Fitting a minibinder to a charged and aromatic helical surface

The site on the HCP-like protein from Rhizophagus irregularis posed a mixed chemical problem. Its helices displayed tyrosines and aliphatic side chains among acidic and basic ones, so a binder had to cover nonpolar surface without stranding nearby charges. All structures and outcomes described here came from computation, and none was measured.

Target sequence: MYTADLGHNKAQYNLALMYKDGEGVEKDYNKTFEFSKRSAEGKYYRGVLQLGICYYEGIGTSVNKQKGYELIQEAKILEKRRTK

Starting binder, a 93-residue minibinder: MSLKKISLKTSEDALELFKFLRKELSRSEAPLPYLEIAQMEDKFRRGELSLSEVTVKNIEKIIRKAGKENNVSEKDVEKIIEKMKKYAAEKSQ

Backbone model:
């Protein structure tokens, strides 16, 4: 069930942002990508968005604009399901 | 006379605005139009948009449209637009 561990997936998303911006930790784009990926695997829409941004911009991974685009569109669909 | 004086003066100013917006949109709790702004930036970098087409008014329209489509409160939409206008005004001198 995609909402069973929502708090865990949101926490992984928050960790991704902390490493992206260096909030209380040194910036680490590899960890940004890893935590974005973990959050996205749980289908938390903001985690899917961050993973897409990582691919679109090359954060902790090689640039892949097509995959980035697809993930960002998926995040919009997941968000609309949440706010319906 | 135009009331719009927050046109960006250089390509660097426009790119800094895009960077600012991508950061704000990626961190927003509301579903705002990251991809639409990133694609606009890509077109600008490719020379498919002129500096005169990268305006606060044009970007505001994109953000407001996305807010309506995704039922984002007007308060949240106005907050992002205010941040953009303040940032752009500081850059335009």
């Amino acid at each position: 069930m995609y909402t069973a561990d929502l708090g865990h997936n949101k926490a992984q998303y928050n960790l991704a942002l902390m490493y992206k911006d260096g909030e209380g930790v040194e910036k680490d784009y590899n960890k940004t990508f890893e935590f974005s990926k973990r959050s996205a695997e749980g289908k938390y829409y903001r985690g899917v968005l961050q993973l897409g941004i990582c691919y679109y911009e090359g954060i902790g991974t090689s640039v892949n604009k097509q995959k980035g685009y697809e993930l960002i569109q998926e995040a919009k669909i997941l968000e609309k399901r949440r706010t319906k | 006379m135009s009331l719009k004086k927050i046109s960006l003066k250089t390509s660097e100013d426009a790119l800094e605005l895009f960077k600012f917006l991508r950061k704000e949109l990626s961190r927003s709790e509301a579903p705002l139009p990251y991809l639409e702004i990133a694609q606009m930036e890509d077109k600008f970098r490719r020379g498919e948009l002129s500096l005169s087409e990268v305006t606060v008014k044009n970007i505001e329209k994109i953000i407001r449209k996305a807010g309506k489509e995704n039922n984002v409160s007007e308060k949240d939409v106005e907050k992002i637009i205010e941040k953009m206008k303040k940032y752009a005004a500081e850059k335009s001198q």

The binder initially met the target through its first two helices and the loop between them. Each variant was built on the baseline, meaning the best design up to that point, and compared with it.

1. After Ser28Glu, the binder was predicted to hold the target more loosely than the baseline did. This loop serine had hydrogen-bonded through its backbone to target Arg46. Glutamate might seem a natural partner for arginine, but the variant could not be placed confidently on the target, so there was no evidence for such a pairing. Serine stayed.

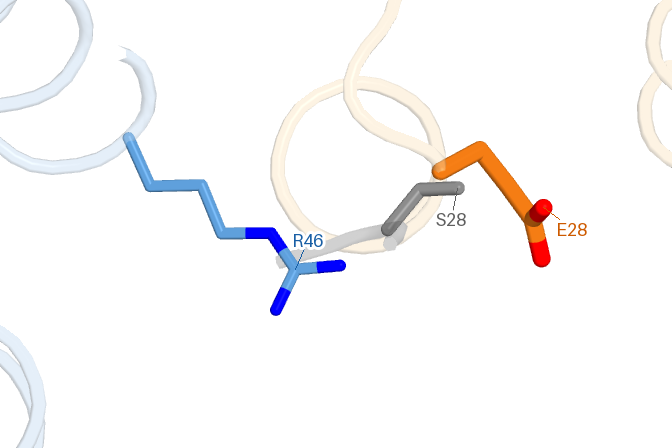
Ser28Glu near target Arg46, with the old side chain gray, the new one orange and target residues blue. The close-ups each come from a single predicted structure, whose polar contacts are dashed; the text goes by what most predictions agree on, which may be fewer bonds.

2. Following Arg27Gln/Leu35Phe, predicted affinity decreased sharply. Binder Arg27, in helix 1, had formed a salt bridge with target Asp21, while Leu35, in helix 2, had packed against target Tyr56, Tyr69, Ile72 and Gln73. No reliable complex emerged. Lost charge or added bulk could have been responsible, and both substitutions were dropped.

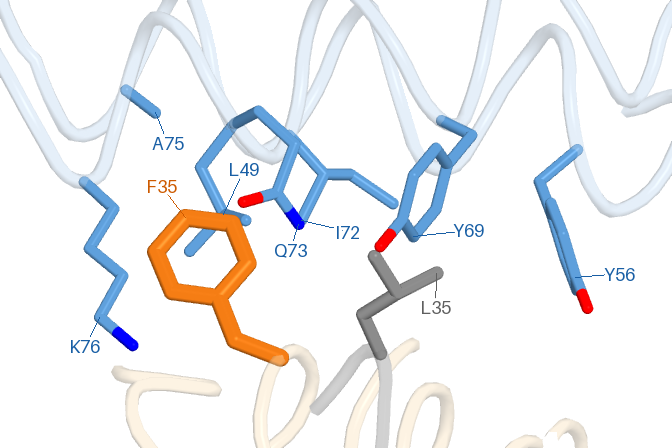
Leu35Phe among target residues including Tyr56, Tyr69, Ile72 and Gln73.

3. With Gln39Ala, modelled binding suffered badly. The glutamine, in helix 2, had only grazed target Tyr56 and Tyr69, and the variant's position on the target was uncertain. Such light contacts did not explain so large a loss. Glutamine was retained.

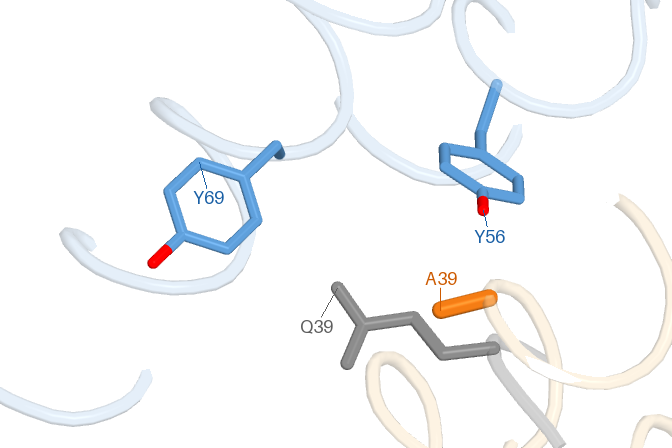
Gln39Ala beside target Tyr56 and Tyr69.

4. The interaction made by the Arg27Leu variant was predicted to lose strength against the baseline. Arginine had offered a salt bridge to target Asp21 and a backbone hydrogen bond to target Arg46. The variant had no dependable binding geometry, but leucine cannot pair with a carboxylate, which suggested that the charge mattered. Arginine remained.

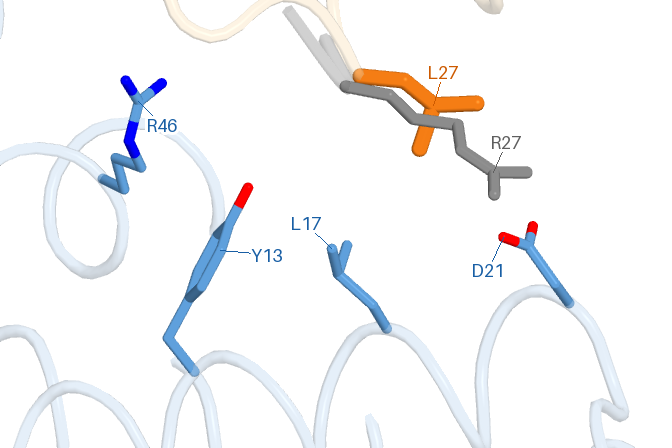
Arg27Leu with target Tyr13, Leu17, Asp21 and Arg46.

5. After Tyr34Arg/Ala38Ser, the binder was expected to grip far more loosely. In helix 2, Tyr34 had packed against target Ile53 and Ile72 and hydrogen-bonded to Glu57, while Ala38 had rested on target Tyr56. The new complex was not modelled with confidence. More polar side chains plausibly suited this nonpolar patch poorly, although their effects could not be separated. Neither was kept.

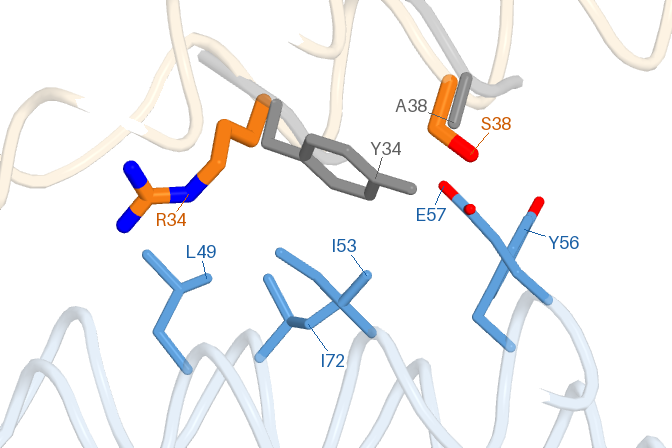
Tyr34Arg/Ala38Ser laid onto the earlier design's pose, near target Ile53, Tyr56, Glu57 and Ile72.

6. Following Pro31His, predicted affinity was roughly maintained. Histidine lay against target Glu79, just as proline had at this position early in helix 2. The new ring apparently added nothing useful, and the baseline stood.

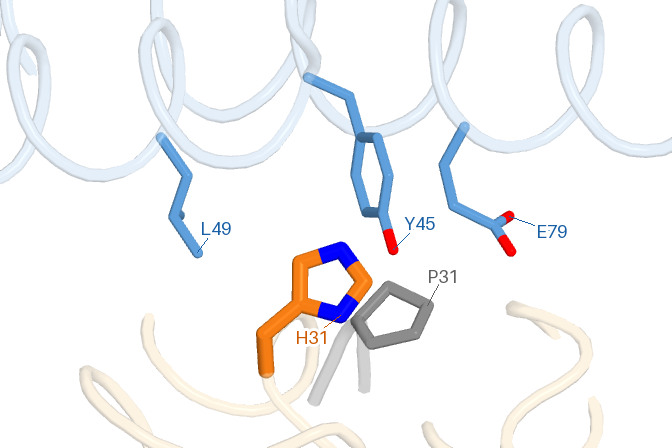
Pro31His near target Tyr45, Leu49 and Glu79, with the old binder laid onto the new pose.

7. With Lys23Arg/Tyr34Trp, computed binding improved. In helix 1, Lys23 had hardly reached target Asp21, whereas arginine formed salt bridges with both Asp21 and Glu23 of the target. Tryptophan gave up tyrosine's hydrogen bond but packed against target Tyr56 and Glu57 as well as Ile53 and Ile72. Binder Leu35 lost its contact with target Gln73. The broad guanidinium group and the larger ring could each have helped, and the pair entered the baseline together.

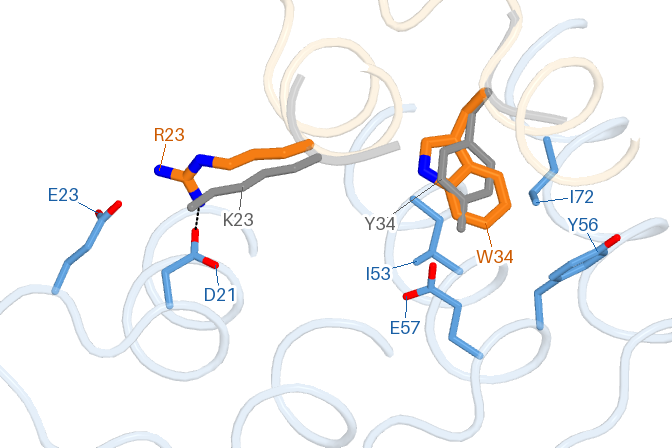
Lys23Arg/Tyr34Trp with target Asp21, Glu23, Ile53, Tyr56, Glu57 and Ile72.

8. The Arg22Lys variant's modelled interaction gained strength over the baseline. Both side chains reached from helix 1 to form a salt bridge with target Glu57, so the contacts did not explain the gain. Lysine was carried forward.

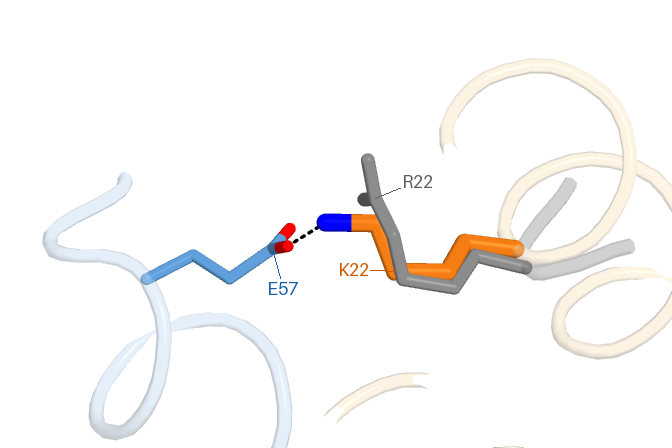
Arg22Lys beside target Glu57.

9. After Ala88Val, the binder was predicted to hold on about as tightly as before. Neither side chain made lasting contact with the target from this position in helix 4, consistent with the lack of effect. Alanine was left in place.

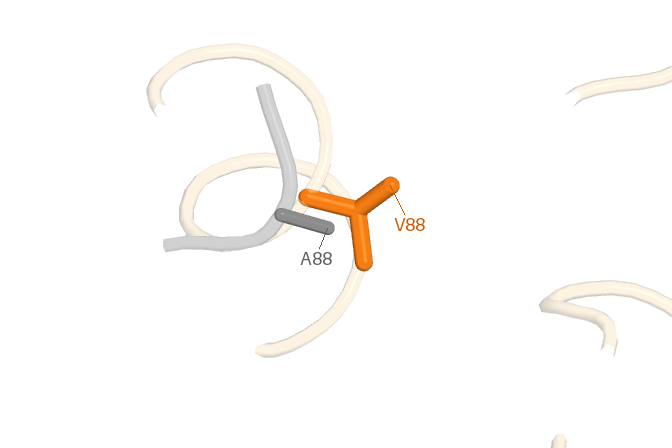
Ala88Val, with no target residue close enough to be drawn.

10. Following Asp42Leu, computed affinity fell steeply. The aspartate in helix 2 had packed against target Tyr56, hydrogen-bonded to it and formed a salt bridge with target Lys65. Leucine merely brushed Tyr56, and binder Ala38 also lost its packing on that ring. A new contact between binder Asn70 and target Lys80 did not compensate. The carboxylate seemed to anchor this end of the helix, and it was retained.

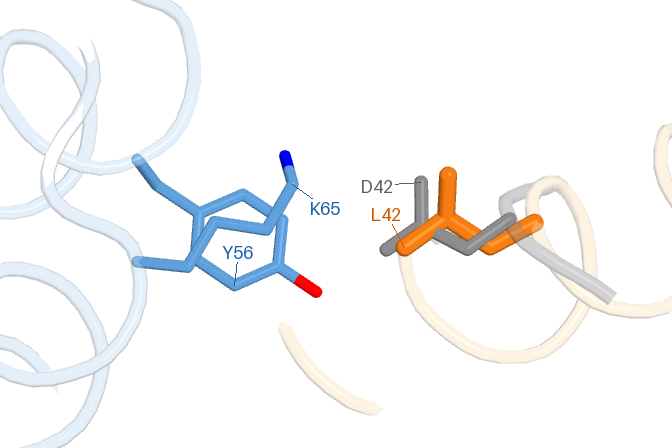
Asp42Leu with target Tyr56 and Lys65.

11. With Arg23His/Arg27Leu, predicted binding suffered. Histidine scarcely touched target Asp21, where Arg23 had formed a salt bridge. Leucine preserved Arg27's packing on target Leu17 and backbone hydrogen bond to Arg46, but not its salt bridges to target Asp21 and Glu23. The loss probably reflected missing charge pairs, in line with variant 4. Both arginines stayed.

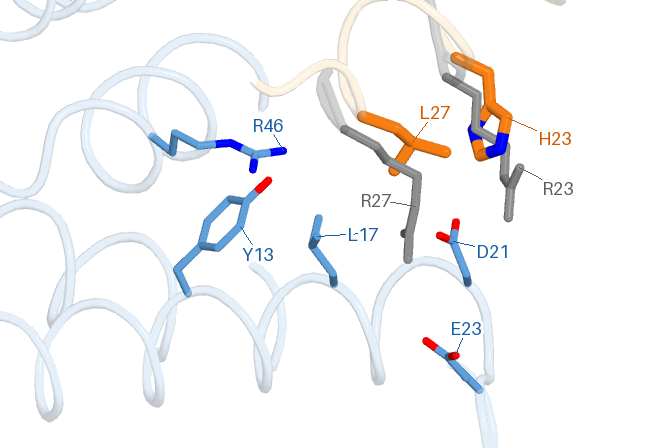
Arg23His/Arg27Leu near target Leu17, Asp21, Glu23 and Arg46.

12. The interaction made by the Pro31Ala variant was computed to be stronger than the baseline's. Alanine gave up proline's packing on target Glu79 and only skimmed target Arg46 and Leu49. Neighboring binder Leu32, however, now packed against target Tyr45, Ala75 and Lys76, while binder Arg27 and Glu29 lost backbone hydrogen bonds to target Arg46 and Tyr45, respectively. Since histidine had brought no gain, small size may have been what let the helix settle differently. Alanine joined the baseline.

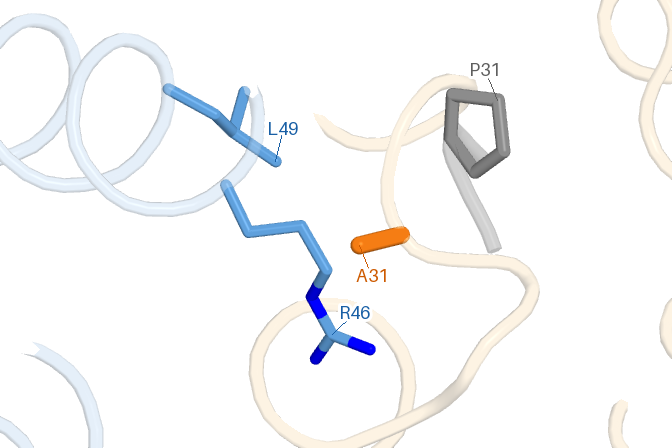
Pro31Ala near target Arg46 and Leu49, with the old binder laid onto the new pose.

13. After Lys22His/Arg27Gln, the binder's predicted hold was much looser. Lys22's salt bridge to target Glu57 and Arg27's to target Asp21 and Glu23 gave way to glancing contacts with Glu57 and Asp21. Binder Leu32 also came off target Tyr45. Removing positive charge at two acidic sites was the likely cause, though the share of each was unknown. The pair was discarded.

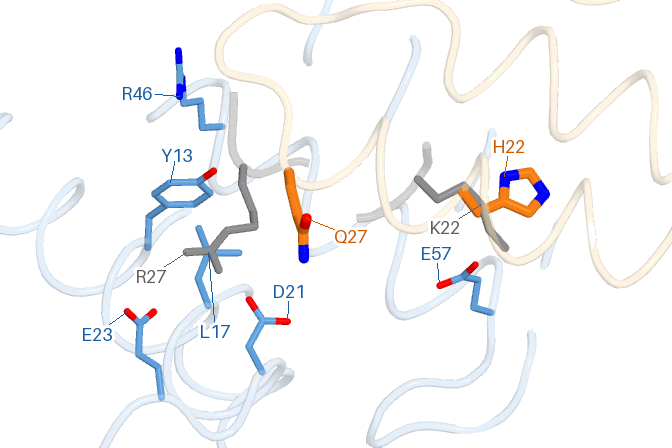
Lys22His/Arg27Gln near target Asp21, Glu23 and Glu57.

14. Following Pro33Ala, predicted affinity increased. Neither residue touched the target consistently, so contacts offered no explanation. Alanine restores a backbone NH and generally favors helices, and it may have subtly adjusted the start of helix 2. It was carried forward.

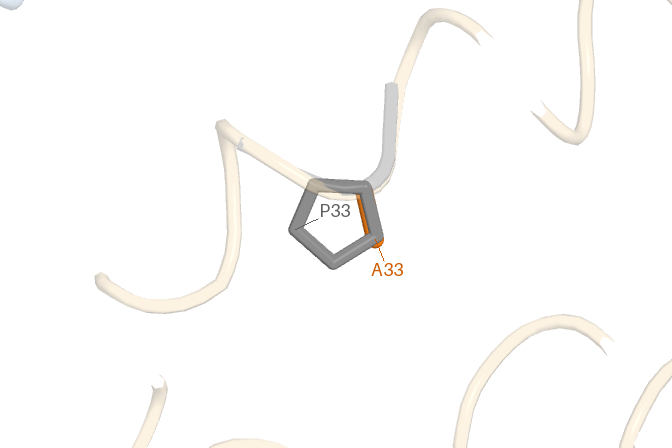
Pro33Ala, with no target residue near enough to be shown.

15. With Trp34Phe, modelled binding weakened. Phenylalanine packed against the same target residues, Ile53, Tyr56, Glu57 and Ile72, but its smaller ring presumably covered them less fully. Elsewhere, binder Arg23 lost its salt bridge to target Asp21, Ser28 its backbone hydrogen bond to target Arg46, and Leu32 its packing on target Ala75. New hydrogen bonds from binder Ser26 to target Lys20 and Gln50, and packing of Lys22 on target Glu57, did not make up the difference. Tryptophan stayed.

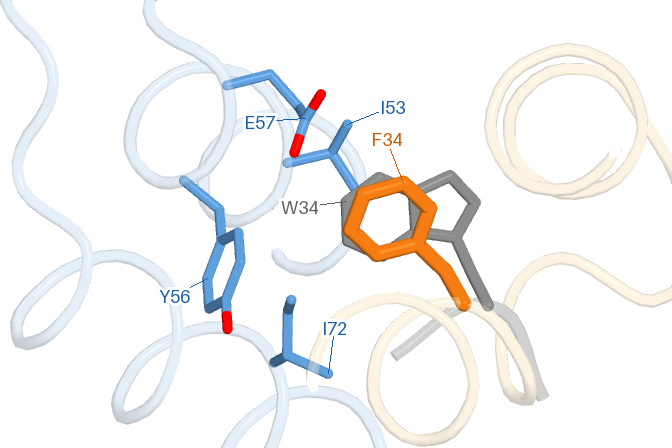
Trp34Phe against target Ile53, Tyr56, Glu57 and Ile72.

16. The Lys57Ala variant was predicted to keep about the strength of the baseline. This binder position, in helix 3, had no persistent target contact with either side chain. Binder Ser26 gained a hydrogen bond to target Lys20 and Leu32 lost packing on target Leu49, with little net effect. The substitution was not adopted.

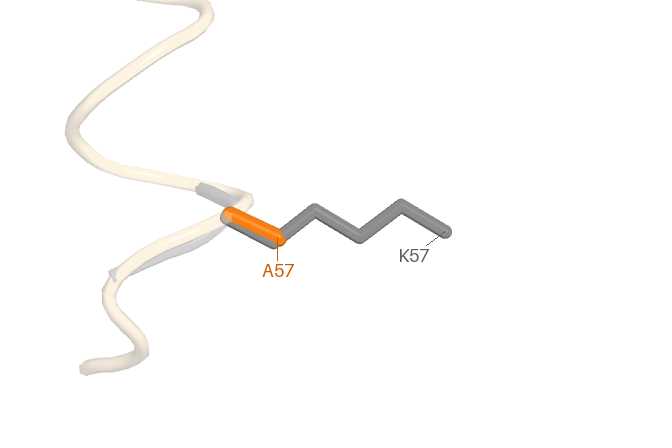
Lys57Ala, with no target residue within drawing range.

The best design overall was variant 14, carrying Arg22Lys/Lys23Arg/Pro31Ala/Pro33Ala/Tyr34Trp. Its interface was modelled confidently, and its predicted binding was far stronger than that of the starting design.

Final sequence: MSLKKISLKTSEDALELFKFLKRELSRSEAALAWLEIAQMEDKFRRGELSLSEVTVKNIEKIIRKAGKENNVSEKDVEKIIEKMKKYAAEKSQ

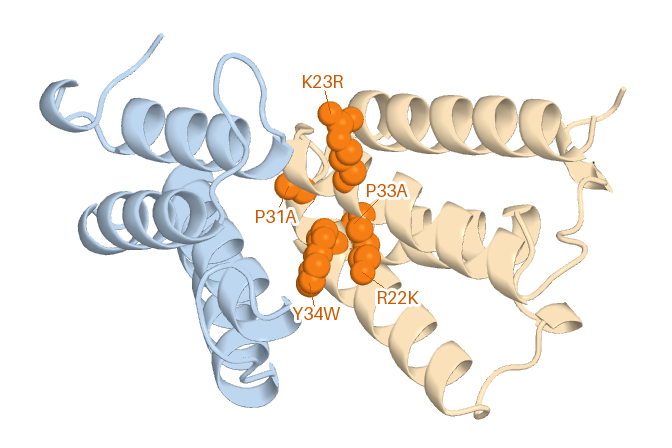
The final complex, with the target pale blue, the binder pale orange and side chains that differ from the start as orange spheres.

For this target, the predictions favored a nonpolar center flanked by matched charges. Binder helix 1 supplied positive side chains: lysine at 22 for target Glu57, and arginines at 23 and 27 for target Asp21 and Glu23. Helix 2 supplied the packing, with a large aromatic at 34, tryptophan over phenylalanine, against target Ile53, Tyr56 and Ile72. Binder Leu32, Leu35 and Ala38 extended that surface, and alanine was preferred to proline at 31 and 33. Binder Asp42 paired with target Tyr56 and Lys65, while Glu29 and Glu36, never varied, met target Arg46 and Lys76.

The predictions argued against removing the helix 1 charges, making positions 34 and 38 more polar together, or replacing Asp42 with a hydrophobic residue. They also disfavored glutamate at binder position 28 and trimming Gln39 to alanine, however minor its contacts looked.